User: The target is the Streptomyces sporulation and cell division protein SsgA, from Geodermatophilaceae.

Target sequence: MAHGSTSRYSCPLTLQLIGPRSWTEVPALLSYEAADPFAVRITFGDVAGPEAADDGVTWLVGRDLLRVGMDRPAGDGDVRVWPASATADVLFLHLRAPSGEALFELSRATLSAFLRETEALVPVGSEAAVLDLDDELTVLLSNGGADPTGR

Starting minibinder: SKRMVIAFVNYKGENLIFFFEVEEELVEDEDDEELREYLREKLKERGYDPDLIEMTIAKNVNEARQ

Here is the predicted structure of the unmutated complex.
Amino acid sequence: MAHGSTSRYSCPLTLQLIGPRSWTEVPALLSYEAADPFAVRITFGDVAGPEAADDGVTWLVGRDLLRVGMDRPAGDGDVRVWPASATADVLFLHLRAPSGEALFELSRATLSAFLRETEALVPVGSEAAVLDLDDELTVLLSNGGADPTGR
Amino acid sequence: SKRMVIAFVNYKGENLIFFFEVEEELVEDEDDEELREYLREKLKERGYDPDLIEMTIAKNVNEARQ
């Protein structure tokens, strides 16, 4: 029986939606699970607490995309992140869908703190090793007579 | 007058973003159920099955001027 690979970290975040004549605060939750080590979840909505991540609409974003986006433009498609300036505490987050787009501001310091917490769970560069361990555990659990040709 | 709202939608596993202009009176209620039903109906008019819509609404925040 596999144990202890379900570590999670969640952090509430307020996004500032940029409109042509107004702004809107959009509550969100950043979530990370060590079992899915390359991805960060952004769940939109009026969520509270670490369990609320499944109550709203969720976007998946690469952890490395967010890390790079804090320093220079990152992403090419549905999610893009870039700093407002080289030293500002403001990042832009651009979400694109077939139906429309949204541009947000968020705190660089808040994202940086979140990413540091995720790195305590799975260090940068160790993401593949986490997946390989899960594969090894699956192989070990199945090898009581299994053909070794499986991957 | 009208206000802008955003609907973050998941439909059959696909993330969508919609912008709607709605009457301000509909946005002022603390309970979003009337607004949610209105937007779900608007999406139904656009061909989305309302039973398959997961929706989170973000309202445009206006500063109190009084």
């Amino acid at each position: 029986m596999a144990h202890g690979s379900t570590s999670r970290y969640s952090c509430p975040l307020t996004l500032q939606l940029i409109g042509p004549r107004s702004w809107t605060e959009v509550p969100a939750l950043l979530s990370y699970e060590a079992a899915d080590p390359f991805a960060v979840r952004i769940t939109f909505g009026d969520v509270a607490g670490p369990e609320a991540a499944d109550d709203g609409v969720t976007w998946l974003v690469g952890r490395d995309l967010l890390r790079v986006g804090m320093d220079r433009p990152a992403g090419d498609g549905d999610v893009r992140v870039w700093p407002a300036s080289a030293t500002a505490d403001v990042l832009f987050l651009h979400l694109r869908a077939p139906s429309g787009e949204a541009l947000f501001e968020l705190s660089r310091a808040t994202l940086s703190a979140f990413l540091r917490e995720t790195e305590a769970l799975v260090p940068v560069g160790s993401e593949a090793a986490v997946l390989d361990l899960d594969d090894e555990l699956t192989v070990l659990l199945s090898n009581g007579g299994a053909d070794p040709t499986g991957r | 007058s009208k206000r802008m709202v955003i609907a973050f939608v998941n439909y059959k596993g696909e993330n969508l973003i919609f912008f709607f202009e709605v009457e301000e009176e509909l946005v002022e209620d603390e309970d979003d159920e009337e607004l949610r039903e209105y937007l779900r109906e608007k999406l139904k008019e656009r061909g989305y099955d309302p039973d398959l819509i997961e929706m989170t609404i973000a309202k445009n925040v206006n500063e109190a001027r009084q």

Expert: Nothing here is measured in a lab; every structure and every effect is a computed prediction.

User: Binder Thr56, in strand 3, rests against target Phe44 and Gly45 and hydrogen-bonds to the Phe44 backbone. Is binding diminished in the T56D variant?

Expert: Yes, predicted binding is diminished. No reliable pose emerges, but a charged carboxylate probably suits this partly nonpolar spot poorly.

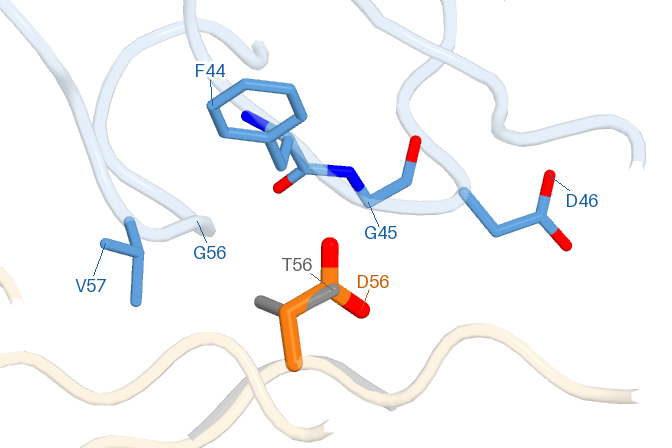
T56D overlaid on the earlier pose, with the old side chain gray, the new one orange, and target residues including Phe44 and Gly45 blue. The close-ups each come from a single predicted structure, whose polar contacts are dashed; the text goes by what most predictions agree on, which may be fewer bonds.

User: Binder Asn15, in strand 2, hydrogen-bonds to the target's Thr58 backbone and touches Trp59, while binder Ala58 grazes target Thr24 and Val26. With N15D/A58V, should we expect improvement?

Expert: No, expect a decline. The new contacts are uncertain, and neither substitution can be blamed alone, though aspartate lacks asparagine's side-chain hydrogen-bond donor.

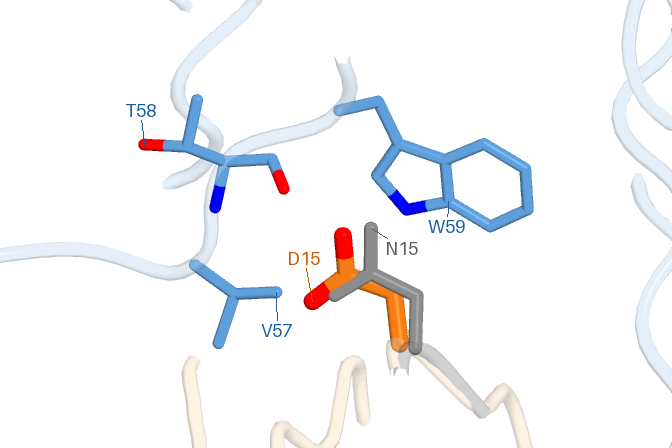
N15D overlaid on the earlier pose, beside target Val57, Thr58 and Trp59.

User: Binder Phe8, in strand 1, nestles among target Val26, Phe44, Val57 and Phe104. Would F8A hurt how the binder sticks?

Expert: Yes, it's predicted to hurt. The variant cannot be placed reliably, but a methyl group presumably leaves empty much of the hydrophobic space the ring fills.

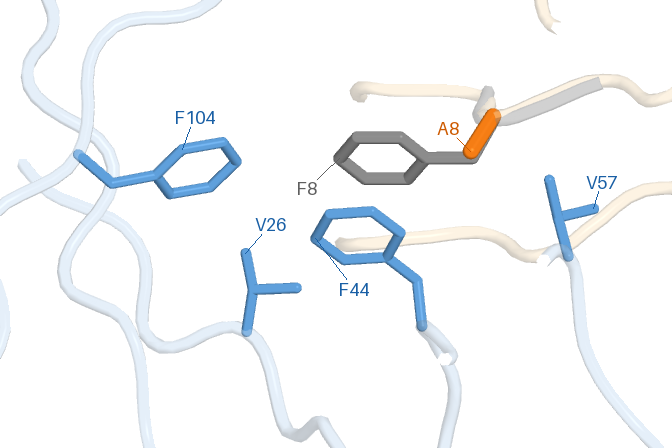
F8A overlaid on the earlier pose, among target Val26, Phe44, Val57 and Phe104.

User: Binder Leu16, in strand 2, lies against Ser99 in a target loop. Does L16Y diminish binding?

Expert: No, predicted binding is about the same, although the pose is uncertain. A larger ring seems to offer nothing beside this small polar residue. The starting design remains the current lead.

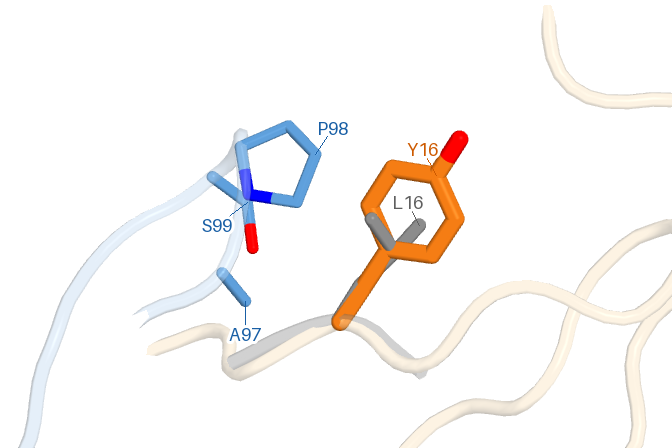
L16Y beside target Ala97, Pro98 and Ser99.

User: Binder Phe18 also touches target Ser99, and Val61, in a binder loop, skims target Trp23, Thr24 and Glu25. Should F18M/V61L improve the binder?

Expert: No, expect it to do worse. Losing the ring in strand 2 may matter, but paired substitutions and an unsettled pose leave the cause open.

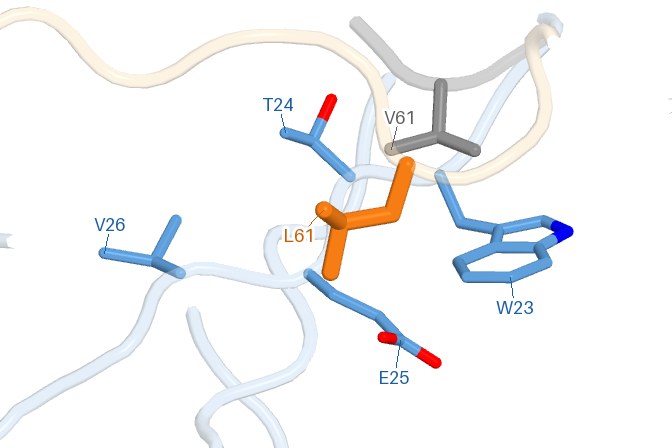
V61L overlaid on the earlier pose, near target Trp23, Thr24 and Glu25.

User: Binder Ile6, in strand 1, contacts target Leu17. Would I6L hurt?

Expert: No, it's predicted to help. Leu6 meets target Phe104 instead, while binder Phe19 loses contact with target Glu101. Moving the side chain's branch outward may fit the hydrophobic patch better. This variant becomes the current lead.

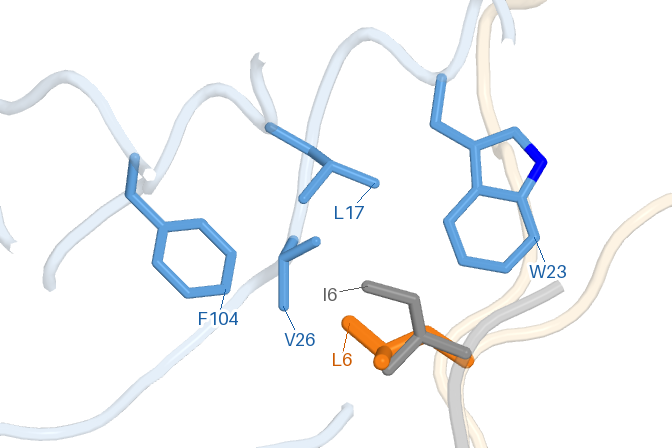
I6L among target Leu17, Trp23, Val26 and Phe104.

User: Binder Leu16 now sits against target Pro98 and Ser99. Is binding diminished in the L16D variant?

Expert: No, predicted binding is greatly enhanced. Asp16 keeps both contacts and adds hydrogen bonds to the backbone and side chain of Ser99. Next door, binder Ile17 trades its hydrogen bond to target Ser99 and its Glu101 contact for packing and backbone pairing with Gly100. The carboxylate probably anchors this loop as leucine cannot. L16D joins I6L in the current lead.

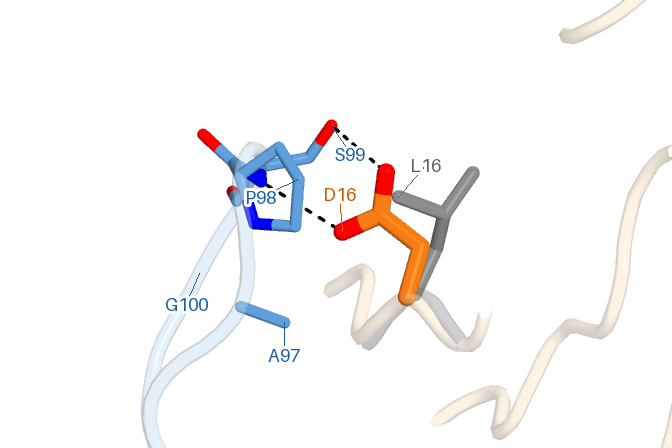
L16D beside target Pro98, Ser99 and Gly100.

User: Binder Val61 now leans on target Thr24. If we introduce V61R, should we expect improvement?

Expert: No, expect no meaningful change. Arg61 finds no lasting partner on the target, suggesting that valine's contact contributes little.

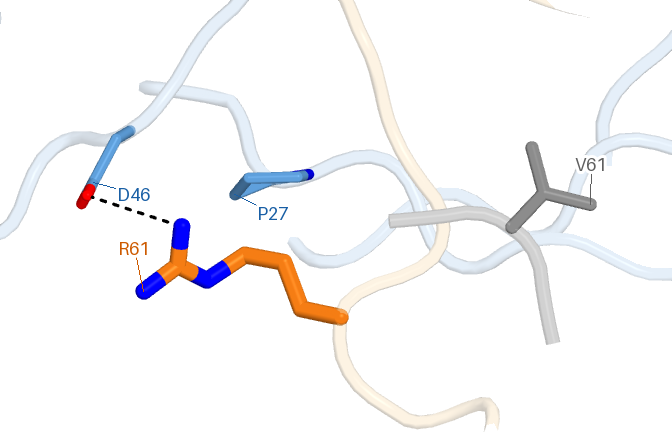
V61R with target Pro27 and Asp46, the old binder overlaid on the new pose.

User: In the current lead, Thr56 touches target Phe44 and Val57 and hydrogen-bonds to the Val57 backbone. Would T56V hurt binding?

Expert: No, no real effect is predicted. Val56 gives up the hydrogen bond but lies against target Phe44, Gly45, Gly56 and Val57. Given aspartate's earlier decline, a compact, uncharged shape may matter more here than the hydroxyl.

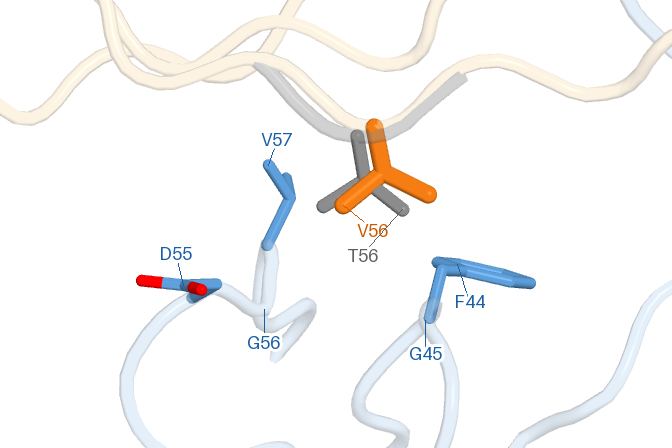
T56V beside target Phe44, Gly45, Gly56 and Val57.

User: Binder Glu54, in strand 3, only brushes target Val57, and binder Val61 touches target Thr24. Is binding diminished in E54K/V61R?

Expert: No, it is predicted to be undiminished. Lys54 grazes target Asp54, Asp55 and Val57, Arg61 hardly reaches Thr24, and binder Thr56 loses its packing against Val57. The new charges seem too peripheral to count.

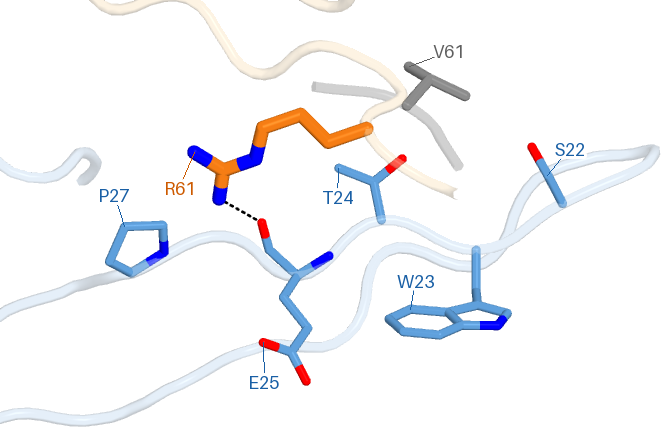
V61R near target Ser22, Trp23, Thr24 and Glu25.

User: Should E54K alone, at that glancing contact with target Val57, improve the binder?

Expert: No, expect much the same result. Lys54 just reaches target Asp54 and Val57. Binder Val61 gains a backbone hydrogen bond to target Thr24, while binder Thr56 again loses its Val57 packing. Opposite charges meeting so loosely probably add little.

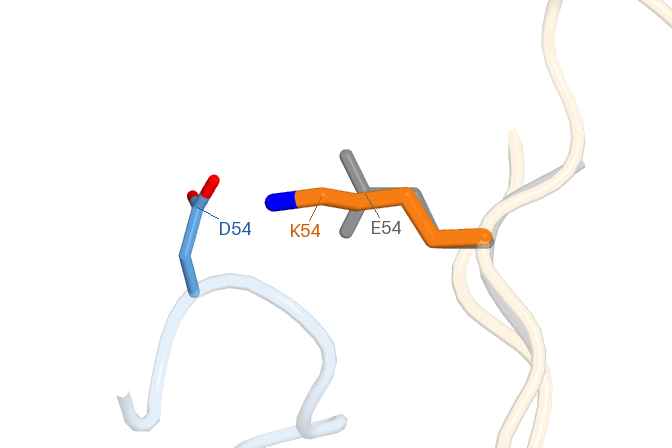
Binder substitution E54K near target Asp54.

User: Would V61I hurt, given that valine's contact with target Thr24?

Expert: No, predicted binding hardly moves. Ile61 keeps the same contact, so the extra carbon apparently finds nothing useful to do.

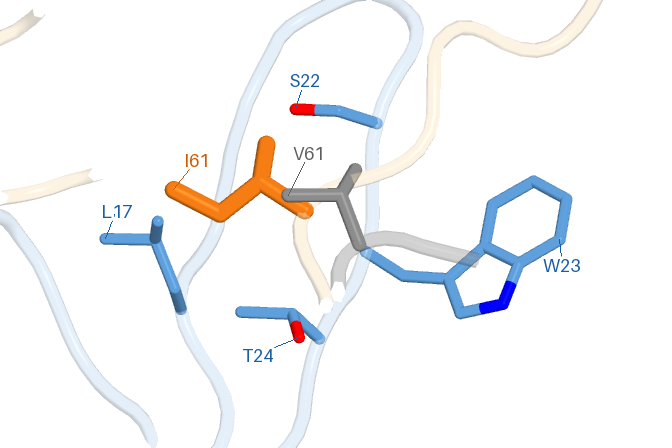
V61I near target Leu17, Ser22, Trp23 and Thr24.

User: Binder Asp16 touches target Pro98 and hydrogen-bonds to Ser99, while binder Val61 rests on target Thr24. Is binding diminished in D16L/V61A?

Expert: Yes, predicted binding falls sharply. Leu16 keeps the packing without the hydrogen bonds, binder Ile17 regains its earlier contacts with target Ser99 and Glu101, and Ala61 skims target Trp23 and Thr24. V61A is not tested alone, but the large gain from L16D points to its reversal as the likely cause.

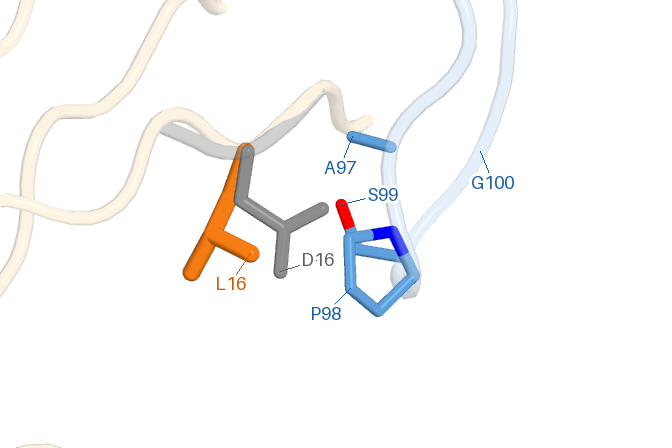
D16L beside target Pro98, Ser99 and Gly100.

User: Binder Asn15 still hydrogen-bonds to the target's Thr58 backbone and lies against Trp59. Should we expect N15T to improve things?

Expert: No, expect a steep decline, with no dependable pose. Threonine is polar but shorter and branched, so it may not reach that backbone. Together with N15D/A58V, this suggests a need for asparagine's amide.

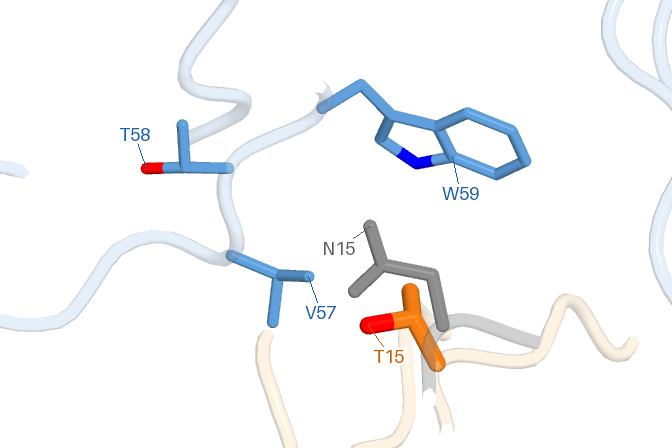
N15T beside target Val57, Thr58 and Trp59.

User: Would V61L by itself, at the contact with target Thr24, hurt how the binder sticks?

Expert: No, expect no real effect. Leu61 lightly brushes target Leu17, Ser22, Trp23, Thr24 and Val26, and the position seems tolerant. That casts suspicion on F18M in the earlier pair, although the background differs. The current lead still carries only I6L/L16D.

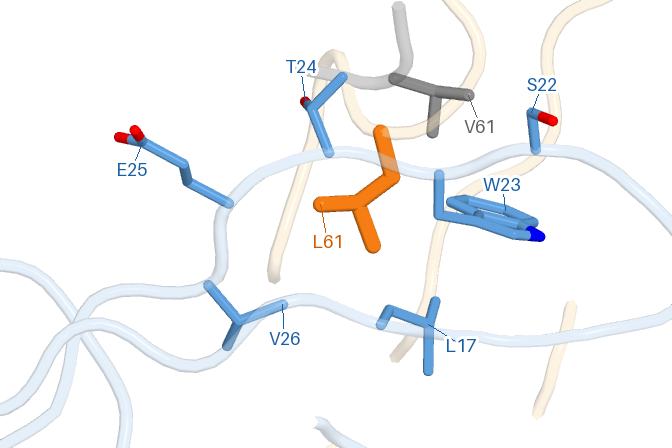
V61L near target Leu17, Ser22, Trp23, Thr24 and Val26.

User: Binder Ile17 contacts target Trp59, Leu95, Ala97 and Gly100, pairing backbones with the last. Asn60, in a binder loop, grazes target Thr24. Is binding diminished in I17L/N60S?

Expert: No, predicted binding is enhanced, and both substitutions are kept. Binder Leu17 retains those contacts and adds target Glu101. Ser60 and binder Met4 settle against target Arg21 and Trp23, and binder Leu6 also reaches Trp23. Meanwhile, binder Phe19 leaves target Leu17, and binder Thr56 loses its hydrogen bond to target Val57. Leucine may fit better, or the smaller serine may let the binder close around Trp23; their contributions cannot be separated.

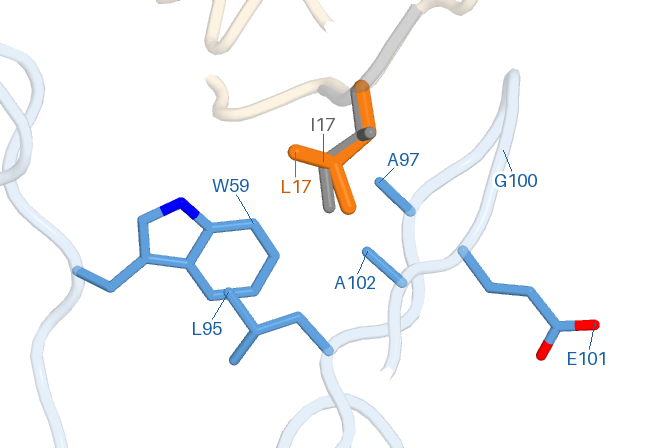
I17L among target Trp59, Leu95, Ala97, Gly100 and Glu101.

User: Which design is best overall?

Expert: The one carrying I6L/L16D/I17L/N60S, which has a confidently modelled interface and is predicted to bind far better than the start.

Its sequence: SKRMVLAFVNYKGENDLFFFEVEEELVEDEDDEELREYLREKLKERGYDPDLIEMTIAKSVNEARQ

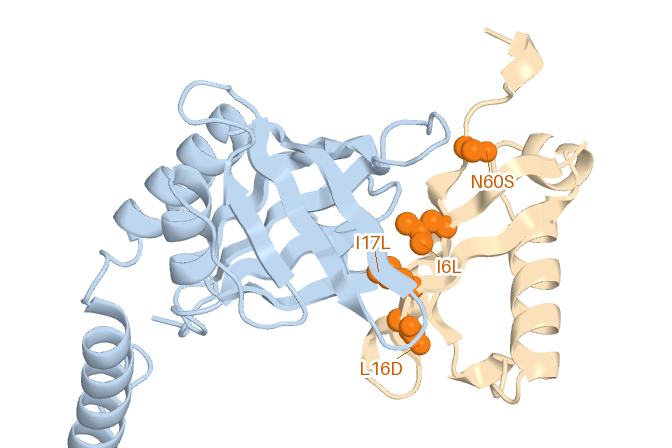
The final complex, with the target pale blue, the binder pale orange and the side chains that differ from the start as orange spheres.

User: What does this target want from a binder?

Expert: The predictions favor hydrophobic packing flanked by precise hydrogen bonds. Binder position 8 suits a large aromatic side chain against target Val26, Phe44, Val57 and Phe104. Leucine is favored at position 6, ending up against target Leu17 and Trp23. Position 17 suits an aliphatic residue facing target Trp59 and Leu95, with leucine favored in combination with a small serine at 60, beside target Arg21 and Trp23.

The favored polar anchors are binder Asn15, for the target's Thr58 backbone, and binder Asp16, for target Ser99. Position 56 accepts compact, uncharged threonine or valine, while lysine at 54 and larger side chains at 61 bring no predicted gain. The predictions argue against cutting Phe8 down to alanine, putting aspartate at 56, replacing Asn15 or Asp16 and, less certainly, giving up the ring of Phe18.